Substitutions in a minibinder against a Streptomyces M23 metallopeptidase

The starting design is a 74-residue minibinder that meets its target, an M23 family metallopeptidase from Streptomyces, mostly through its strands and loops.

Target sequence: MSHETAHERTTRRRAGAGAGAGAGAGAWSTLLLCLMSTLLATAWTTAPRAAPGPPAPEDPVPALGRAWPVGLRPLVVRAWEPPPTPYARGHRGVDLSAPPGSPVRAVASGRVSFAGRVAGRGVIAVDLSATGDPPLRTTYEPVRASVKKGDEVTAGTILGTLEASPSHCPTACLHWGLRRGETYLDPLSLLPPWLLRRGPSRLLSVPE

Starting binder: MEKLTVKLIIYLDKNGREISAQIEVYAEDGFEIHWVPFDDPDKGKKKFKKMTKNSPIIEIKVFPDRIIYIAEIQ

Folding the sequences together gives this model.
Amino acid sequence: MSHETAHERTTRRRAGAGAGAGAGAGAWSTLLLCLMSTLLATAWTTAPRAAPGPPAPEDPVPALGRAWPVGLRPLVVRAWEPPPTPYARGHRGVDLSAPPGSPVRAVASGRVSFAGRVAGRGVIAVDLSATGDPPLRTTYEPVRASVKKGDEVTAGTILGTLEASPSHCPTACLHWGLRRGETYLDPLSLLPPWLLRRGPSRLLSVPE
Amino acid sequence: MEKLTVKLIIYLDKNGREISAQIEVYAEDGFEIHWVPFDDPDKGKKKFKKMTKNSPIIEIKVFPDRIIYIAEIQ
């Protein structure tokens, strides 16, 4: 069932497998890339966003965040890297440098949907308010929680303290994730530009 | 006390050899809350066994490119 809901049926009535995207598709005829002649030489002129129906203007990720989860200008030690395939390596969040014991804060308003230990690491998940169904979910690890499942939080609410156990970093780092349903998203997308300019040193962090 | 679902995914090459692994952990709402990749599938198996030590494997799914072992822990 992991993939059943993502598509109709792989086969429909044996209607020839090809793209079958008849001509005359209006404005998208050139955008559908249904012609394998694309050879990708078409330079990607056309792809409408992958999600042709998101209702909110800030879809897929509204910039609801009002706080970094740690510190004021944390160093982004490892950026989000979507895996190119389901089994390929990627990075399903960002890693932010912070000392052990640092307060970890909710980045936006929501409800704690998980707070517990997984293989000796504290994990917190917060489902963000007013972000649809399923809601956007932020995750924070490794964190010694000071909140419980069901708690309401707002941006800046302390969720707990950063544990000393490194996971993806040579020192203590917070792994901060964002997803909607089964889709991993870049958690930095939650942050408005004024926070990003004060934040990671790698991306917009060319503070001079 | 929340029951968690833990999946060990072993990826296979075209000859059936194990090439990598992942562990994914799901909360009761069916959504993932944690994952760990492994370049070495044997390390993934060891971690999975440690995480699930007294819990039986409740399902094994086999695909041409991967095998998924599923257990529940509390």
């Amino acid at each position: 069932m992991s993939h059943e809901t993502a598509h109709e049926r792989t086969t429909r009535r044996r209607a020839g497998a090809g793209a079958g995207a008849g001509a005359g598709a209006g404005a998208w005829s050139t955008l559908l890339l249904c012609l394998m002649s694309t050879l990708l030489a078409t330079a990607w002129t056309t792809a409408p966003r992958a999600a042709p129906g998101p209702p909110a203007p800030e879809d897929p990720v509204p910039a609801l965040g009002r706080a970094w989860p740690v510190g004021l200008r944390p160093l982004v030690v490892r950026a989000w890297e979507p895996p190119p395939t389901p089994y390929a390596r990627g990075h399903r969040g960002v890693d932010l440098s912070a000392p052990p014991g640092s307060p970890v804060r909710a980045v936006a308003s929501g409800r704690v949907s998980f707070a517990g230990r997984v293989a000796g690491r504290g994990v917190i998940a917060v489902d963000l308010s007013a972000t649809g169904d399923p809601p956007l979910r932020t995750t924070y690890e490794p964190v010694r929680a000071s909140v419980k499942k069901g708690d309401e939080v707002t941006a800046g609410t302390i969720l707990g303290t950063l544990e000393a156990s490194p996971s993806h970093c040579p020192t203590a780092c917070l792994h901060w994730g964002l997803r909607r349903g089964e889709t991993y998203l870049d958690p930095l997308s939650l942050l408005p530009p004024w926070l990003l300019r004060r934040g990671p040193s790698r991306l917009l962090s060319v503070p001079e | 006390m929340e029951k968690l679902t833990v999946k060990l995914i072993i990826y296979l090459d075209k000859n059936g050899r194990e090439i990598s692994a992942q562990i994914e952990v799901y909360a009761e709402d069916g959504f993932e809350i944690h994952w760990v990749p492994f370049d070495d599938p044997d390390k993934g198996k060891k971690k999975f066994k440690k995480m699930t030590k007294n819990s039986p494997i409740i399902e094994i799914k086999v695909f041409p490119d991967r095998i998924i072992y599923i257990a529940e822990i509390q």

Binder L4 and I33 rest on target F114, while V25 and H34 rest on target V118. Binder D29, E32 and D39 form salt bridges with target arginines, and Y11 lies against target Y87. All structures and binding effects here are computed estimates that only experiments could confirm. Each mutant is made from, and compared with, the best design so far, called the current lead.

1. Q: The binder takes W to Y at position 35 and F to Y at position 63. W35 packs against target R92, and F63 has no stable contact. Does this hurt or help binding? A: It is predicted to help, and the mutant becomes the current lead. The pose shifts, and Y35 packs against target R92 and H175, hydrogen bonding to H175 and the R92 backbone. Y63 stays out of contact, so the new hydroxyl at 35 is a plausible cause, though this pair cannot establish that.

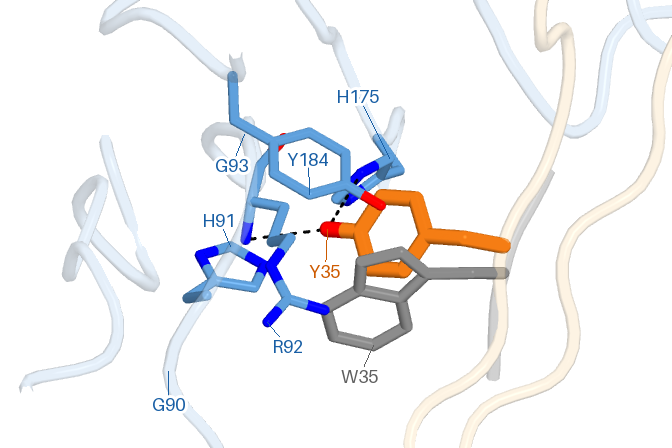
W to Y at position 35 near target R92 and H175, with the old side chain gray, the new one orange and target residues blue. Throughout, dashed lines are the polar contacts of just the one model drawn; only those that persist from model to model count as bonds in the text.

2. Q: Next come S to R at position 20 and F to R at position 31. S20 hydrogen bonds to the target Y87 backbone, and F31 lies on target R137 and G181. Is this likely to harm binding? A: No, it is predicted to be beneficial, and both substitutions are kept. R20 retains the hydrogen bond and reaches target A88. R31 forms a salt bridge with target D127, packs on P135 and R137, and makes a backbone hydrogen bond to R137. These gains may outweigh the like charge of R137, with credit undivided between the two arginines.

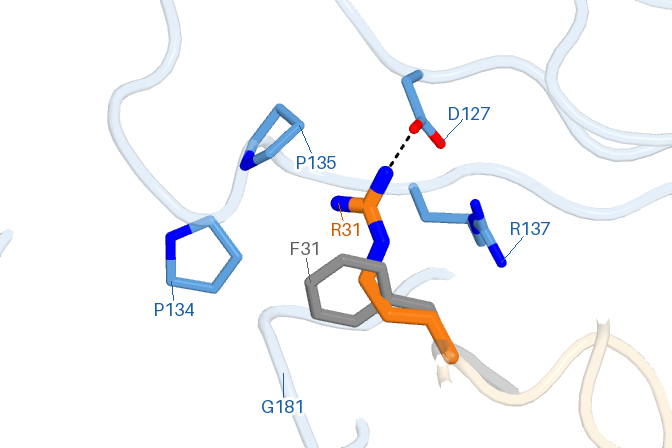
F to R at position 31, with target D127, P135 and R137.

3. Q: R to Y at position 31 replaces the partner of target D127, and R to V at position 66 replaces a residue with no lasting contact. What does this do to the complex? A: It greatly weakens it in the prediction, so the current lead stays. Y31 packs on target P134, R137 and G181, much as the original phenylalanine did. Losing the salt bridge and backbone hydrogen bond probably matters, although V66 may contribute.

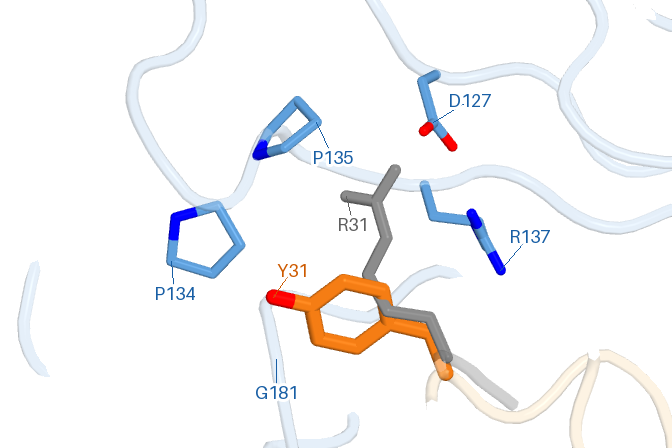
R to Y at position 31, with target D127, P134, R137 and G181.

4. Q: Binder I33 packs against target F114, and D39 pairs with target R89. Are I to T at position 33 and D to A at position 39 a good or bad idea? A: A very bad idea, with predicted binding dropping sharply. No reliable placement emerges. Threonine offers less hydrophobic surface and alanine cannot form a salt bridge, so either could be responsible.

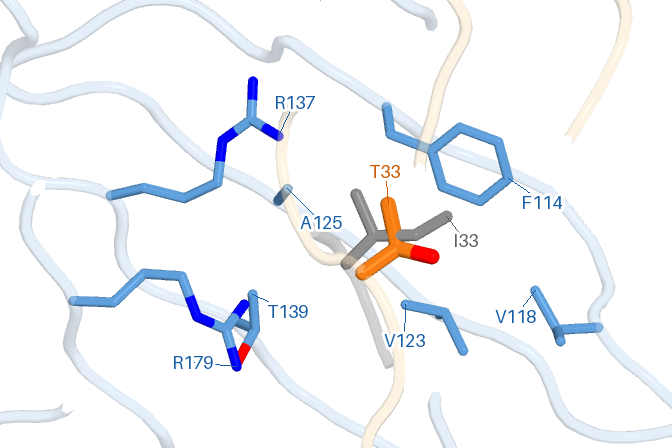
I to T at position 33, overlaid on the earlier pose near target F114 and V118.

5. Q: Binder E24 only grazes target R92 and Y184. Does E to K at position 24 hurt or help? A: It hurts predicted binding and is discarded. K24 just brushes target Y184. So little contact explains little, but a positive charge is probably unwelcome near target R92.

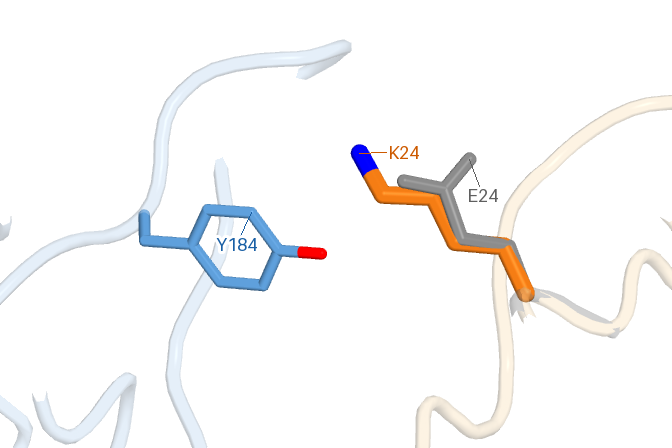
E to K at position 24 beside target Y184, with the old binder overlaid on the new pose.

6. Q: Consider R to K at position 20 and E to K at position 32. R20 touches target Y87 and A88, while E32 has a salt bridge to target R179 and hydrogen bonds to R137 and Y184. Is harm likely? A: Yes, severe harm is predicted. The mutant has no dependable binding pose. Lysine facing target R179 would be repelled, which seems the likelier problem, though the change at 20 is not tested separately.

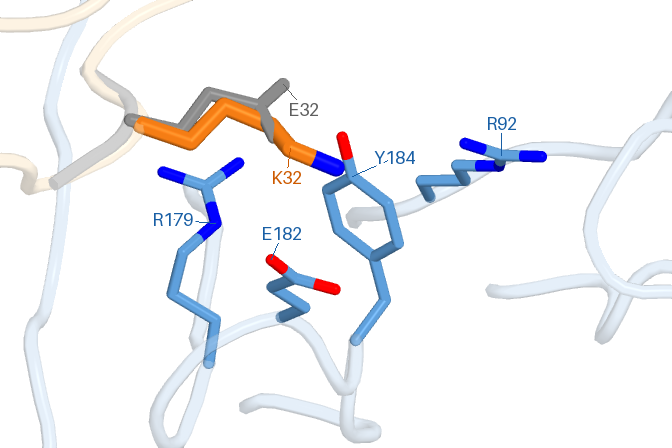
E to K at position 32, overlaid on the earlier pose near target R92, R179 and Y184.

7. Q: Binder Y35 hydrogen bonds to the target R92 backbone and packs on R92, H175 and Y184. What does Y to W at position 35 do to the complex? A: It weakens it greatly, as modelled. W35 lies on target H91 and R92 without the hydrogen bond, the pose moves, and binder R31 loses its backbone bond to target R137. This lone reversal shows that tyrosine is favored over tryptophan here, probably for its smaller ring and its hydroxyl.

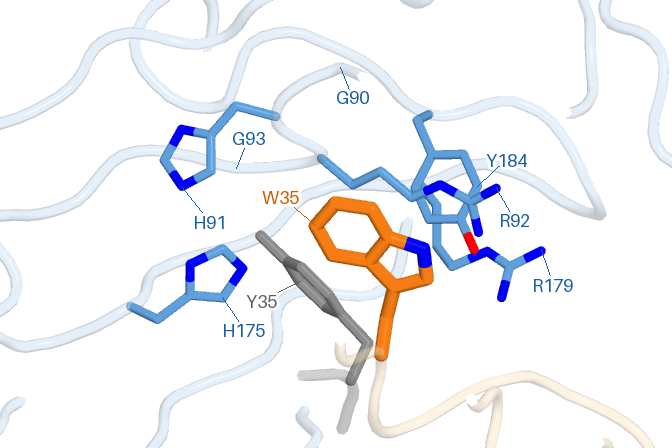
Y to W at position 35, with target H91, R92, H175 and Y184.

8. Q: Binder Q22 lightly touches target R92 and Y184, and R66 has no persistent partner. Are Q to R at position 22 and R to E at position 66 a good or bad idea? A: Bad, as expected binding falls steeply. The binder cannot be placed with confidence. Arginine at 22 may repel target R92, but the charge reversal at 66 could also matter.

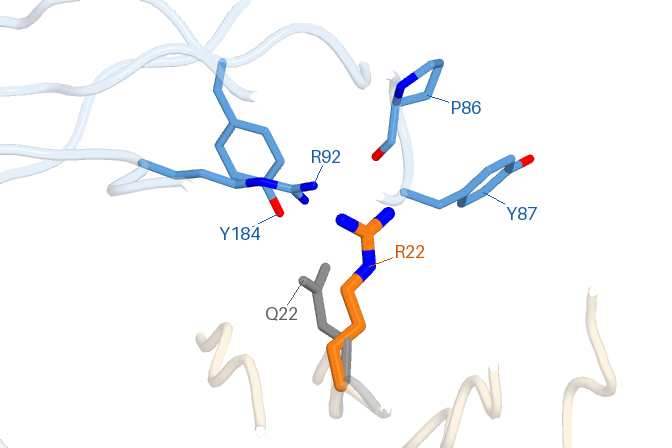
Q to R at position 22, overlaid on the earlier pose near target Y87, R92 and Y184.

9. Q: Binder Y11 packs against target Y87, which D65 only skims. Do Y to V at position 11 and D to N at position 65 hurt or help? A: They help in the prediction, and both carry forward. V11 still meets target Y87, while N65 has no stable contact. In a shifted pose, binder I9 and Q22 also reach Y87, and Q22 hydrogen bonds to the target P86 backbone, though binder Y35 loses its bond to the target R92 backbone. The smaller valine may let the strands settle around Y87, but its effect is not separated from that of N65.

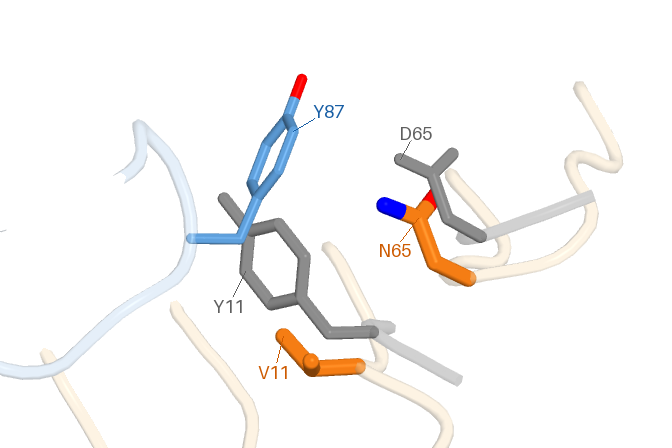
Y to V at position 11 and D to N at position 65, with target Y87.

10. Q: Binder A27 sits at the edge of target F114, and Y35 rests on target R92. Are A to V at position 27 and Y to D at position 35 likely to be harmful? A: Yes, the computed loss is large, with no trustworthy pose. Aspartate might seem a natural partner for arginine, but it gives up the ring that packs there. Valine could also crowd the loop at 27.

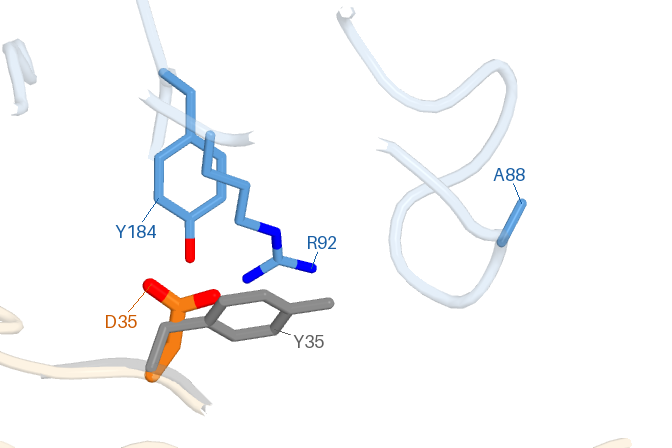
Y to D at position 35, overlaid on the earlier pose near target A88, R92 and Y184.

11. Q: Binder P56 lies in a loop with no regular target contact. What does P to E at position 56 do to the complex? A: Nothing notable is predicted, and the current lead stands. E56 finds no partner either, which probably explains the indifference.

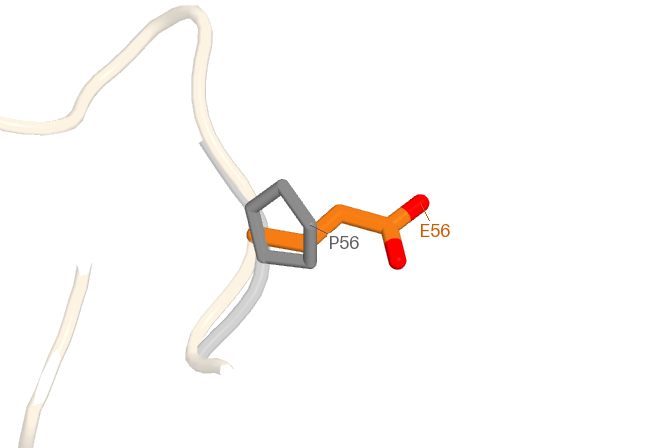
P to E at position 56, with no target residue close enough to draw.

12. Q: Binder Q22 now engages target P86 and Y87, and D29 pairs with target R137 while lying near D127. Are Q to W at position 22 and D to R at position 29 a good or bad idea? A: Bad; modelled binding drops a long way, and no convincing pose remains. Tryptophan may be too bulky and lacks the glutamine amide, while R29 would turn attraction to target R137 into repulsion. Either could suffice.

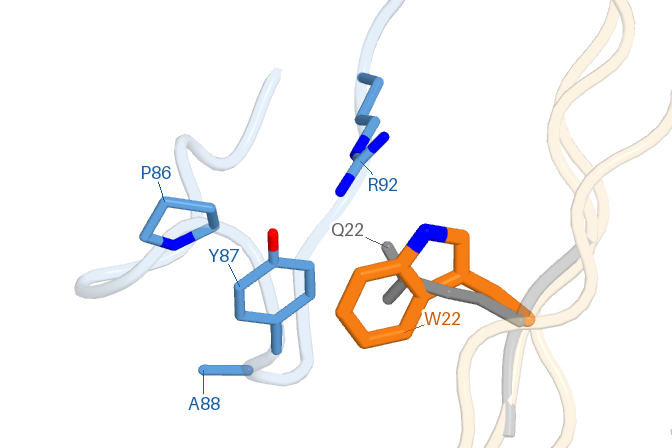
Q to W at position 22, overlaid on the earlier pose near target P86 and Y87.

13. Q: Binder E32 has a salt bridge to target R179 and a hydrogen bond to Y184. Does E to P at position 32 hurt or help? A: It helps predicted binding, giving a new current lead. P32 packs against target R179, G181 and E182, and binder Y35 gains a hydrogen bond to target R92. The salt bridge is evidently dispensable, perhaps because proline fits snugly and stiffens the loop.

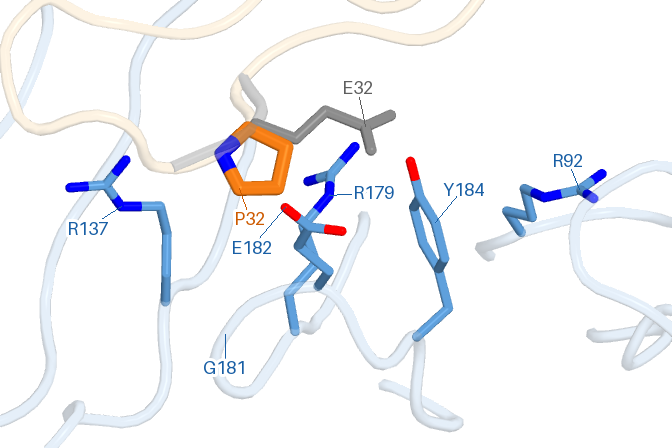
E to P at position 32, with target R179, G181, E182 and Y184.

14. Q: K to L at position 3 alters a residue with no settled contact, and P to E at position 32 removes the ring against target R179, G181 and E182. Is harm likely? A: Yes, binding is predicted to suffer, so neither is kept. L3 finds no partner. E32 regains its bonds to target R179 and Y184, but the pose shifts and binder Y35 loses its hydrogen bond to target R92. This agrees with the preference for proline in the previous mutant.

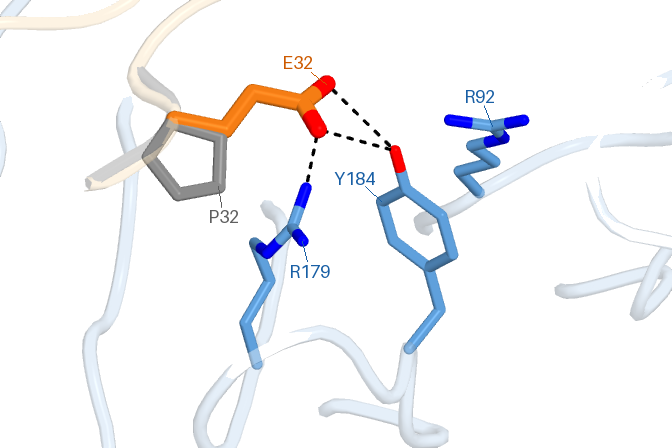
P to E at position 32 near target R92, R179 and Y184, with the old binder overlaid on the new pose.

15. Q: Neither K43, in the binder's helix, nor P56 holds a target contact. What do K to A at position 43 and P to E at position 56 do to the complex? A: Its computed strength is about the same, and neither is adopted. The likely reason is that both new residues also stay off the interface.

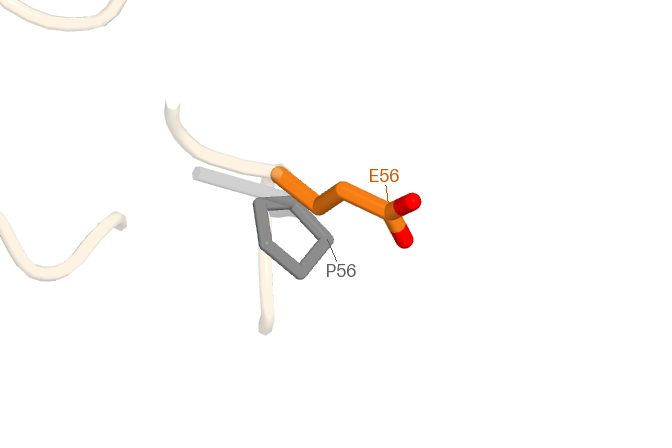
P to E at position 56, with no target residue within drawing range.

16. Q: Binder I33 rests on target F114, and M51 on target A119. Are I to L at position 33 and M to W at position 51 a good or bad idea? A: Bad, with a large fall in predicted affinity. Both keep their partners, yet binder R31 loses its backbone bond to target R137, and binder P32 leaves target G181. Altered branching at 33 or extra bulk at 51 may displace that loop.

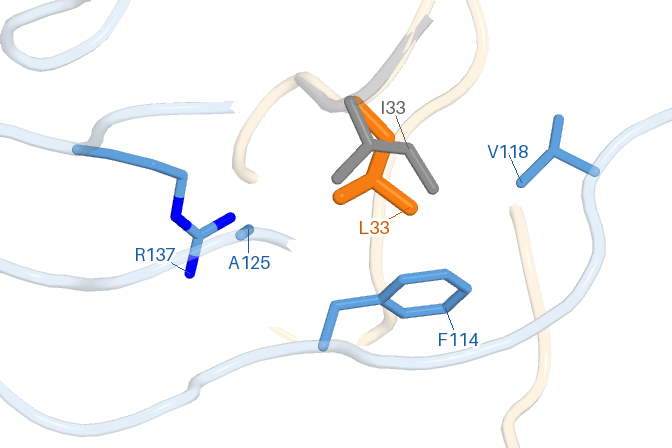
I to L at position 33 near target F114 and V118, with the old binder overlaid on the new pose.

17. Q: Binder K43 and I58 make no sustained target contact. Do K to A at position 43 and I to T at position 58 hurt or help? A: Neither, by the prediction, and the current lead is unchanged. A43 and T58 also lack partners, which probably accounts for it.

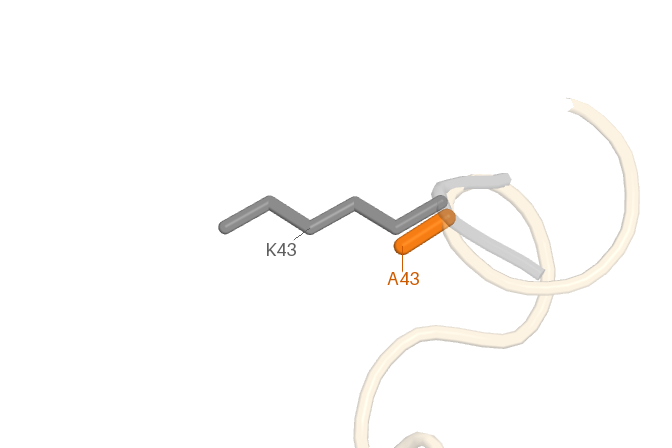
K to A at position 43, with no target residue near enough to show.

The best design is mutant 13, carrying V11, R20, R31, P32, Y35, Y63 and N65. It is predicted to bind far better than the start, with a confidently modelled interface.

Final binder: MEKLTVKLIIVLDKNGREIRAQIEVYAEDGRPIHYVPFDDPDKGKKKFKKMTKNSPIIEIKVYPNRIIYIAEIQ

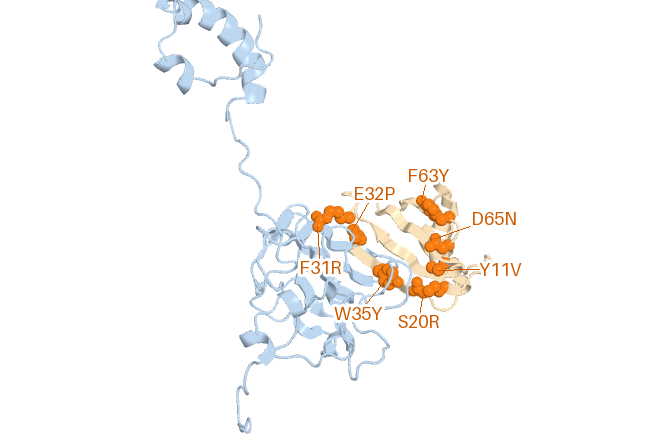
The final complex, with the target pale blue, the binder pale orange and side chains that differ from the start as orange spheres.

What does this target want? The predictions most clearly favor compact proline at binder position 32, against target R179, G181 and E182, and tyrosine at 35, packing and hydrogen bonding with target R92. Paired substitutions also point to arginine at 31 for target D127, and to keeping isoleucine at 33 on target F114, methionine at 51 on A119, and aspartates at 29 and 39 for R137 and R89. Around target Y87, the favored design has a small residue at 11 and contacts from binder I9, R20, Q22 and R66. Binder L4, V25 and H34 cover target F114 and V118, though they are never varied.

The predictions disfavor lysine at 24 and tryptophan at 35. With less certainty, they argue against positive charge at 22, 29 or 32, an aromatic ring at 31, aspartate at 35, and tryptophan at 22 or 51. The substitutions tried at 43, 56 and 58, off the interface, make little predicted difference.